# Fitting a minibinder to a Prevotella BACON domain

How can a small protein cover exposed aromatic rings while also satisfying the charged and polar groups between them? That is the problem posed by this site on a BACON domain-containing protein from Prevotella sp.

Target sequence: MKWTSDRPGDPRKITATAEGGTYQLKCTNYGRPWIDNVTSQDTTIFGSSKEQDFRHIKYDWYDVLAKENTFYITLLPNTTGKERKLSIVVTAGDIFDHIEVTQNK

Starting binder, 94 residues: SAEVRRLFREIAELMKEKLPPENKKYLERILAKIRSGDDGEDGPNAISLPPSDDPQLMYLWSYYNLYKYQRRGTISPREAAKELRDIKEFFENQ

The predicted pose of the binder on its target:
Amino acid sequence: MKWTSDRPGDPRKITATAEGGTYQLKCTNYGRPWIDNVTSQDTTIFGSSKEQDFRHIKYDWYDVLAKENTFYITLLPNTTGKERKLSIVVTAGDIFDHIEVTQNK
Amino acid sequence: SAEVRRLFREIAELMKEKLPPENKKYLERILAKIRSGDDGEDGPNAISLPPSDDPQLMYLWSYYNLYKYQRRGTISPREAAKELRDIKEFFENQ
Repeated sequence: MKWTSDRPGDPRKITATAEGGTYQLKCTNYGRPWIDNVTSQDTTIFGSSKEQDFRHIKYDWYDVLAKENTFYITLLPNTTGKERKLSIVVTAGDIFDHIEVTQNK
Repeated sequence: SAEVRRLFREIAELMKEKLPPENKKYLERILAKIRSGDDGEDGPNAISLPPSDDPQLMYLWSYYNLYKYQRRGTISPREAAKELRDIKEFFENQ
């Protein structure tokens, strides 16, 4: 899958501030990719889960929204005193990609 | 896990019963990949879906991904069964 964003470097590799906020990236070669799952530490949340949606996974400290070909990743402030990571698996079928988020302490 | 294997079988039967012909072609391709052990990601055997909001295709794809995760040992039987029960419920209501 191919990506663009308003940030320098690889759009799929996001370094977020401790204060959080919303980060955006756009898939340029698939029109309606969706979220397969999101992993933080030892917890994976699937879009197929009854409480969840393939286009919107909200859990704990993150909110991942897929709208058309654009992904919006909203993070709460990091008050843990440690760097924390989010791994987002996105797909358009057998075509998969990974968005990696590292939120600063 | 006997529960996980049972759930995969039951969901396959539900999908064969519930899916319209246009979606059954994707089920047939996935079942063929399962039989051959080909997980086809980003290769010449990769399946691209049309741009669609069809929940049946998204749930069908989740079924296949859970099969791959279970085969690879990257998901526990307990987690797999939980997600498979949700997929089964979706197709029961189709």

The target's strands present Trp34, Phe46 and Phe96 alongside Asp36 and Asn37, and its loops add Arg32, Lys50, Phe54, Arg55 and Asp94. All structures and binding outcomes here come from computation, not measurement. Each mutant is built on the best design so far, the incumbent, and compared with it. Changes always refer to binder residues.

## 1. W61F

Trp61, in helix 3, lies against target Trp34, Gly93 and Asp94 and hydrogen-bonds to the Gly93 backbone. What happens with a smaller ring that cannot donate that bond?

Result: The mutant outperforms the start in silico and becomes the incumbent. Phe61 still meets target Trp34 and Gly93, while binder Lys68 gains a salt bridge to target Asp94 and binder Glu83 a hydrogen bond to target Ser48. The smaller ring may let the helix settle more comfortably.

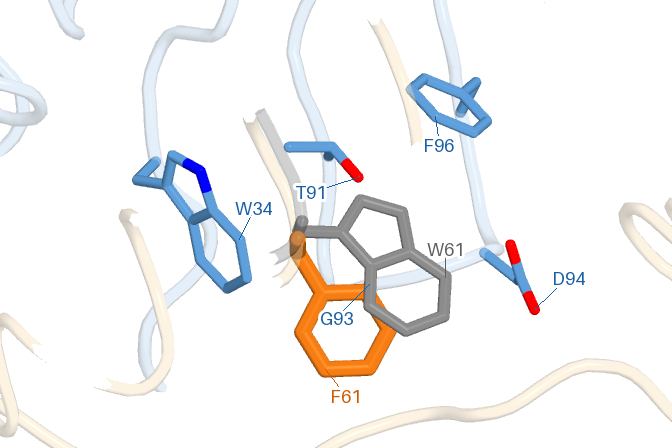
W61F beside target Trp34, Gly93 and Asp94, with the old side chain gray, the new one orange and target residues blue. Here and below, any dashes link polar atoms that lie close in one sampled model; only those that persist from model to model count as bonds in the text.

## 2. A46V + D53E + E89R

Loop residue Ala46 grazes target Asp94 and Ile95. Asp53, also in a loop, pairs with target Arg32 and Arg55, and Glu89 in helix 4 with target Lys50. How does the binder respond to added bulk and a reversed charge?

Result: Binding is predicted to be severely impaired. Val46 adds no contact, Glu53 keeps only target Arg32, and Arg89 puts positive charge near target Lys50. Poorer charge matching is a plausible cause, though no single change is isolated.

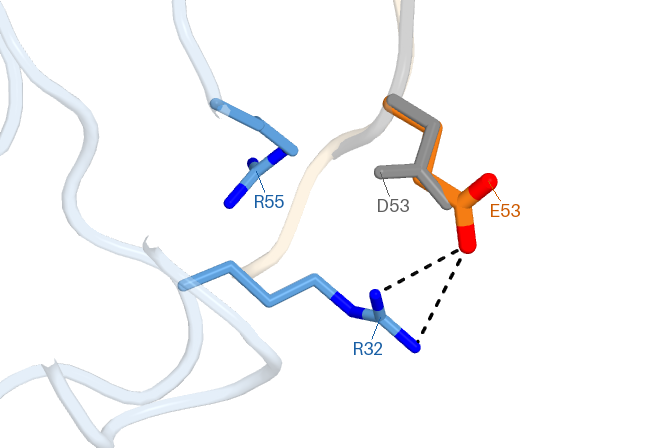
D53E with target Arg32 and Arg55.

## 3. K33R + F61N + E79H

Lys33 in helix 2 forms a salt bridge with target Asp94, Phe61 rests on target Trp34 and Gly93, and Glu79 in helix 4 brushes target Thr44. What do these replacements do together?

Result: The combination is computed to be unfavorable. Arg33 keeps the bridge, Asn61 hydrogen-bonds to target Thr91 and the Gly93 backbone, and His79 contacts target Thr44 and Phe46. However, the binder's Lys68 bridge and Glu83 hydrogen bond disappear. New polar bonds may not repay the loss of a hydrophobic ring.

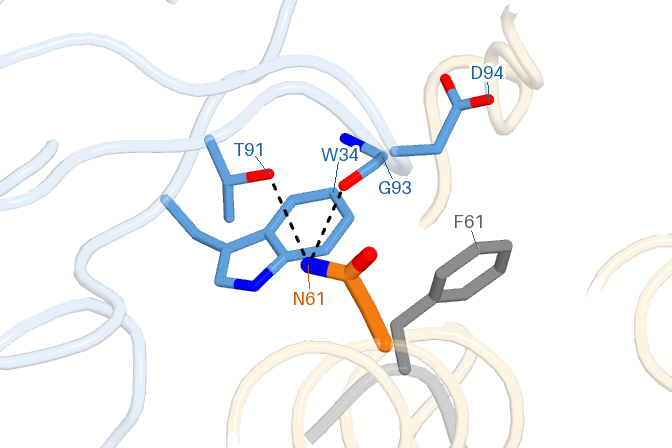
F61N with target Trp34, Thr91, Gly93 and Asp94.

## 4. E79R + K82P + D86S

In helix 4, Glu79 and Lys82 only skim target Thr44 and Ser49, respectively. Asp86 contacts target Ser49 and Lys50 and bonds to the Lys50 backbone, but sits near the like-charged Glu51. How does remodelling this helix affect the prediction?

Result: This mutant underperforms in silico. Arg79 and Ser86 bond to the backbones of target Thr44 and Ser48, respectively, and Pro82 makes no lasting contact. Proline may strain the helix, and losing the hold on target Lys50 could also matter.

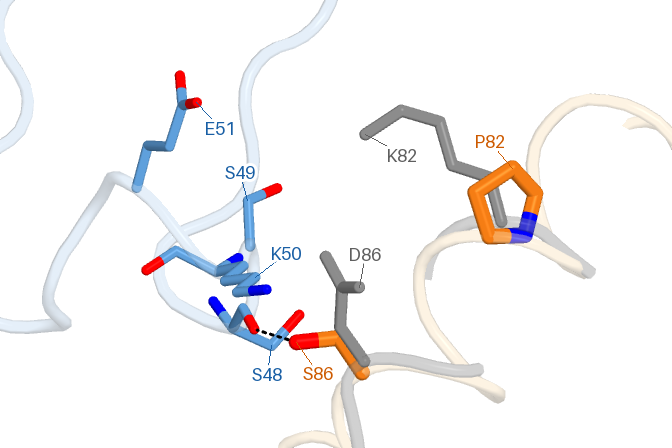
D86S and K82P near target Ser48, Ser49, Lys50 and Glu51.

## 5. K33Q + S62Q + K68Y

Lys33 and helix 3's Lys68 both pair with target Asp94. Ser62, also in helix 3, bonds to target Ser48 and touches Phe54. What follows from neutral replacements for the lysines and a longer side chain at 62?

Result: The changes are computed to be strongly unfavorable. Gln62 adds a hydrogen bond to target Asp36, but neither Gln33 nor Tyr68 engages the target steadily. Depriving target Asp94 of its positive partners is a likely contributor.

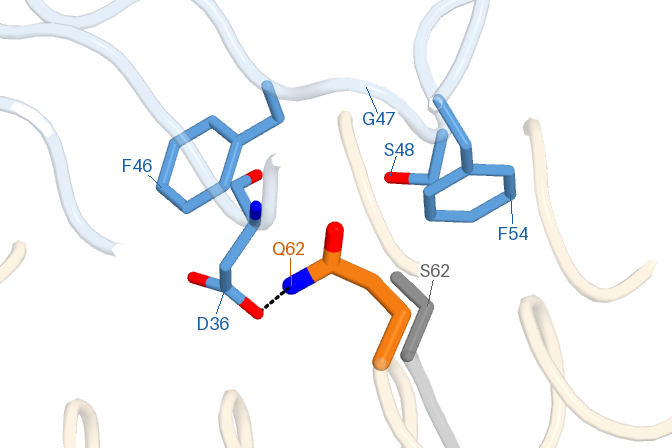
S62Q among target Asp36, Phe46, Ser48 and Phe54.

## 6. E41P + I75F + E89L

Loop residues Glu41 and Ile75 lie on target Phe96 and Phe46, respectively, and Glu89 pairs with target Lys50. What is the effect of making these positions more hydrophobic?

Result: Predicted binding is essentially unchanged, so the incumbent stays. Phe75 reaches target Thr44 as well as Phe46, Pro41 loses steady contact, and Leu89 only grazes target Lys50. Gains may offset losses, but the bridge from 89 appears dispensable in this combination.

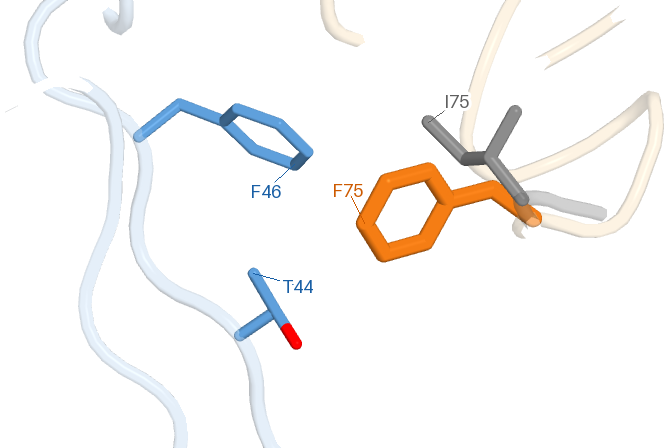
I75F with target Thr44 and Phe46.

## 7. E83L

Glu83 in helix 4 leans on target Phe46 and hydrogen-bonds to Ser48. How does leucine compare?

Result: The mutant ties with the incumbent in silico and is not kept. Leu83 contacts target Phe46 and Ser49, while the binder's hydrogen bonds from 62 and 83 to target Ser48 vanish. Nonpolar contact can apparently substitute for hydrogen bonding here.

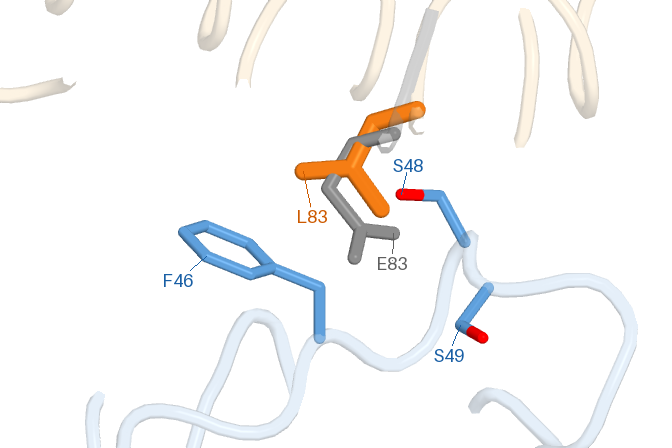
E83L with target Phe46, Ser48 and Ser49.

## 8. E41F + S52T + Y64F

Glu41 touches target Phe96, the backbone of loop residue Ser52 bonds to target Arg55, and Tyr64 in helix 3 lies against target Asp94. What comes of making each less polar?

Result: The changes are predicted to improve binding, and all pass into the new incumbent. Each residue keeps the same partner, so the contacts alone do not explain the gain. Phe41 may suit the ring of target Phe96 better than glutamate does, but the credit cannot be divided.

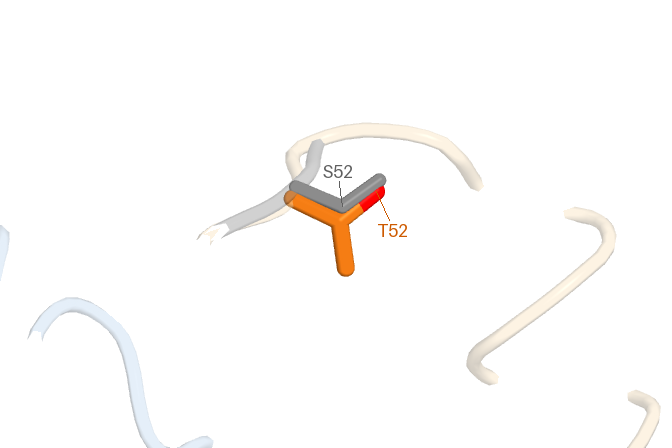
S52T, with no target residue close enough to be drawn.

## 9. N65K

Asn65 in helix 3 hydrogen-bonds to target Asp36. What happens when a positive charge faces that acid?

Result: Lysine is predicted to impair binding. It forms a salt bridge with target Asp36 and touches Phe96, but binder Tyr69 loses its bond to Asp36 and binder Lys33 its bridge to target Asp94. The longer side chain probably disturbs an arrangement that compact asparagine fits.

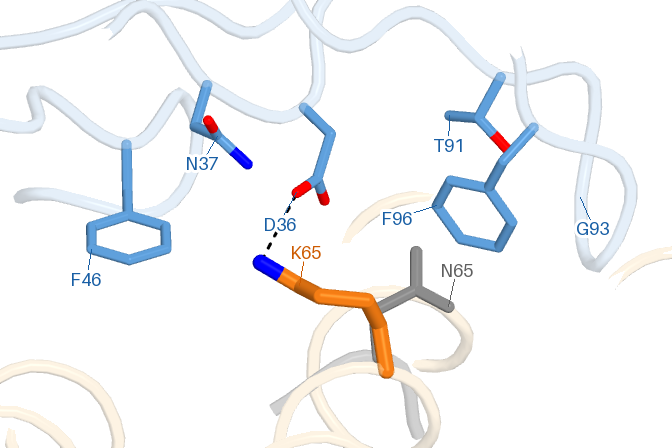
N65K among target Asp36, Asn37, Phe46 and Phe96.

## 10. A12L

Ala12 in helix 1 has no lasting contact with the target. Does a larger side chain matter here?

Result: The computed effect is negligible, and alanine stays. Leu12 also makes no steady contact, which probably explains the indifference despite small shifts elsewhere.

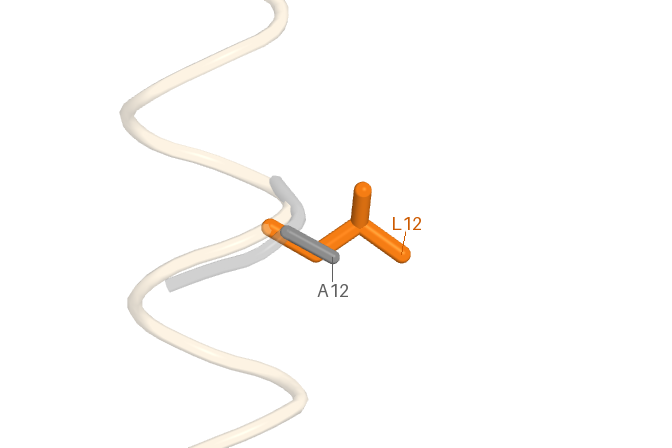
A12L, with no target residue near enough to appear.

## 11. D42G + L49A + E83S

In the binder's loop, Asp42 bonds to the backbones of target Asp94 and Phe96, while Leu49 rests on target Trp34 and pairs backbones with Ala92. Glu83 now contacts target Phe46, Ser48 and Ser49. What does shortening these side chains do?

Result: The trimmed mutant underperforms in silico. Backbone pairing survives and Ala49 still touches target Trp34, but Gly42 loses the bond to target Phe96 and Ser83 scarcely reaches the surface. Thinner packing and a more flexible loop could both contribute.

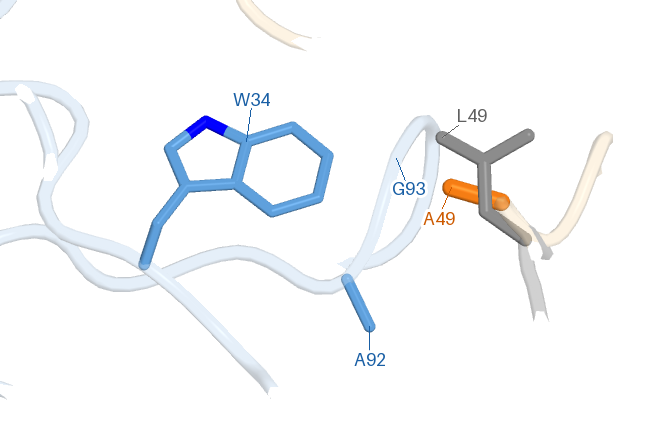
L49A with target Trp34, Ala92 and Gly93.

## 12. L66F

Leu66 in helix 3 sits against target Phe46. How does a ring fare in its place?

Result: The change is computed to be neutral and is not carried forward. Phe66 keeps the same partner, suggesting that either hydrophobic shape serves.

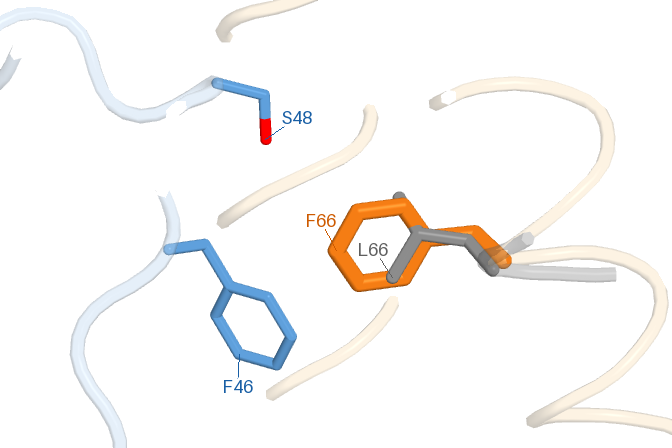
L66F with target Phe46 and Ser48.

## 13. F61H + Y69E + K82Y

Phe61 lies on target Gly93. Tyr69 in helix 3 bonds to target Asp36 and Asn37 and contacts Phe46 and Phe96, while Lys82 skims target Ser49 and Glu51. What follows from exchanging all three?

Result: The mutant underperforms drastically in silico, and its placement is too uncertain for contacts to be read. Glu69 would remove a ring and bring negative charge toward target Asp36, a plausible problem, but the other changes may share responsibility.

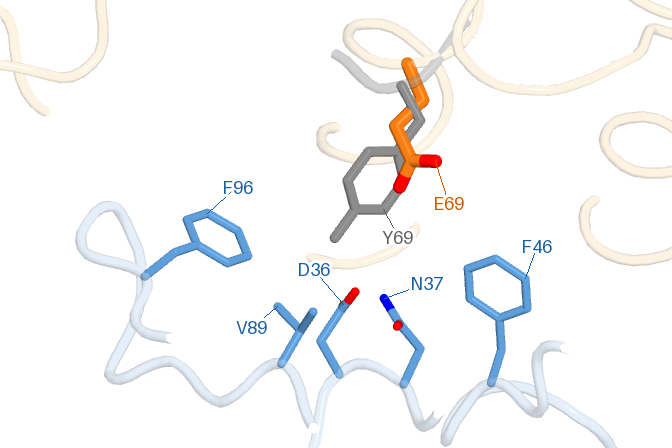
Y69E with target Asp36, Asn37, Phe46 and Phe96.

## 14. L49A + M58F + E83S

Leu49 touches target Trp34, Glu83 spans target Phe46, Ser48 and Ser49, and Met58 in helix 3 contacts target Trp34 and Phe54. What if 58 becomes aromatic while the others shrink?

Result: A large impairment of binding is predicted. Ala49 and Phe58 keep their partners, but Ser83 makes only slight contact. Binder Tyr69 leaves target Phe46, and binder Asp86 loses its backbone bond to target Lys50. The shortenings also appear in mutant 11, so they may be costly, and a rigid ring may fit less well than flexible methionine.

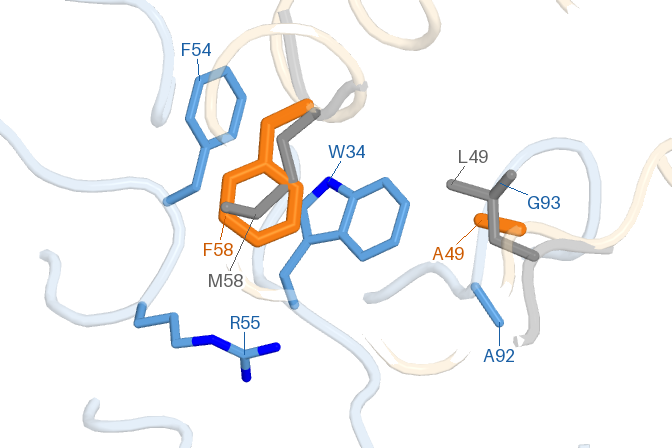
M58F and L49A with target Trp34, Phe54, Ala92 and Gly93.

## 15. I47H

Loop residue Ile47 lies against target Asp94, and its backbone bonds to both that residue's backbone and side chain. How does histidine behave here?

Result: This single change is computed to be highly unfavorable. His47 retains only the backbone pairing, and binder Asp42 loses its own pairing with target Asp94. Isoleucine's branched, nonpolar side chain probably holds the loop in the shape these bonds require.

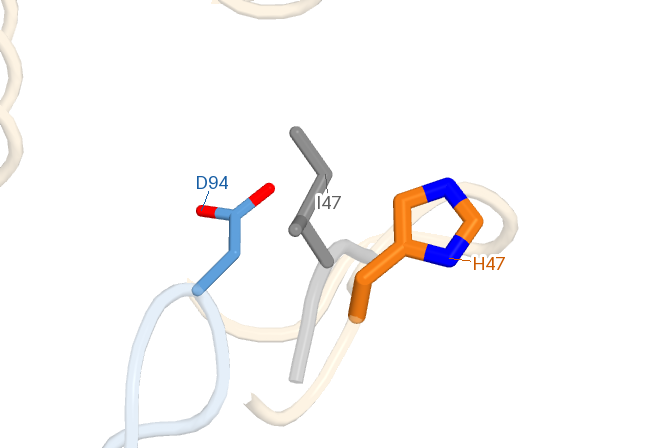
I47H with target Asp94.

## 16. G40R

Gly40, in the same loop, is in marginal contact with target Asp94. What does arginine do near this acid?

Result: Predicted binding hardly moves, and glycine stays. Arg40 forms no salt bridge and remains peripheral, suggesting that proximity without suitable geometry offers little.

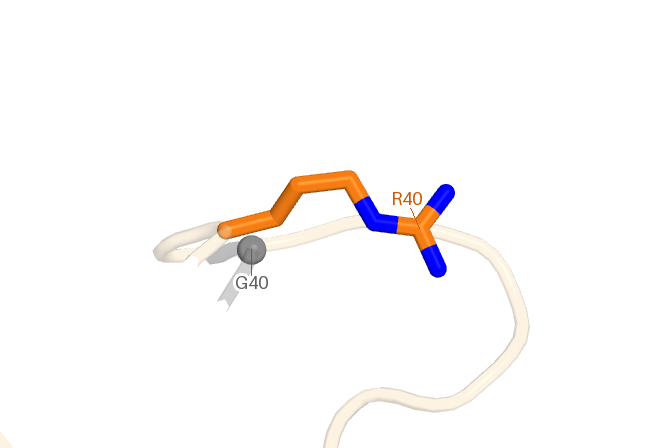
G40R, with no target residue within drawing range.

## 17. E79D

Glu79 now rests against target Phe46. What is the effect of a shorter acid?

Result: The mutant performs on a par with the incumbent in silico, which stays in place. Asp79 has no lasting target contact, so this particular contact seems to contribute little.

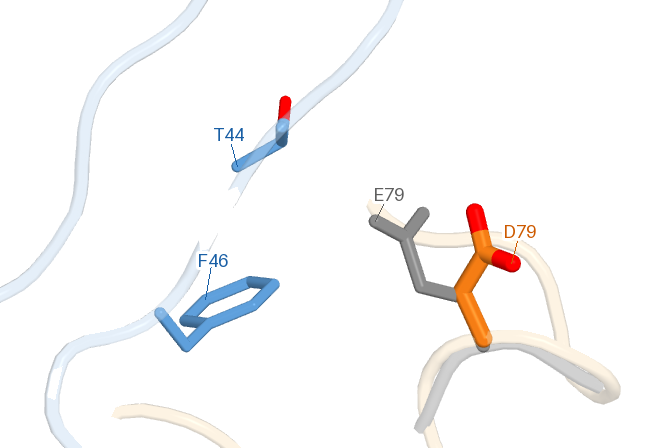
E79D with target Thr44 and Phe46.

## The resulting design

The best design is mutant 8, carrying E41F + S52T + W61F + Y64F. It far outperforms the start in silico, and its interface is predicted with confidence.

Final sequence: SAEVRRLFREIAELMKEKLPPENKKYLERILAKIRSGDDGFDGPNAISLPPTDDPQLMYLFSYFNLYKYQRRGTISPREAAKELRDIKEFFENQ

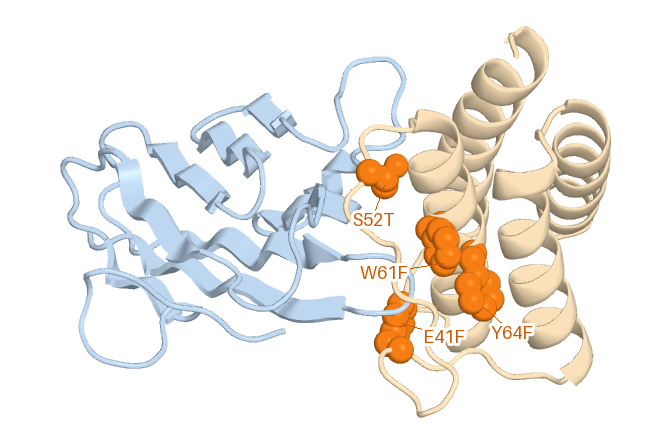
The final complex, with the target pale blue, the binder pale orange and side chains that differ from the start as orange spheres.

## What this target wants

The predictions favor a binder loop that pairs backbones with target Ala92 and Asp94, with isoleucine at 47. Binder Lys33 and Lys68 complement target Asp94, Asp53 reaches target Arg32 and Arg55, and Asp86 and Glu89 engage target Lys50, although the evidence for these charges comes from combined changes.

Around the target's rings, the predictions favor well-fitted hydrophobic side chains. Phenylalanine beats tryptophan at binder position 61, and Phe41, Thr52 and Phe64 help as a group. Binder Leu49 and Met58 cover target Trp34, while leucine or phenylalanine at 66 and glutamate or leucine at 83 serve against target Phe46. Binder Asn65 and Tyr69 supply neutral hydrogen-bonding partners for target Asp36.

The clearest substitutions to avoid are histidine at 47 and lysine at 65, each unfavorable in the predictions on its own. Combined changes also warn against polar residues at 61, an acid at 69, proline at 82, arginine at 89, and shrinking 49 and 83. The changes tried singly at 12, 40 and 79 offer no predicted gain. Throughout, a new hydrogen bond or salt bridge has to be weighed against the contacts it displaces.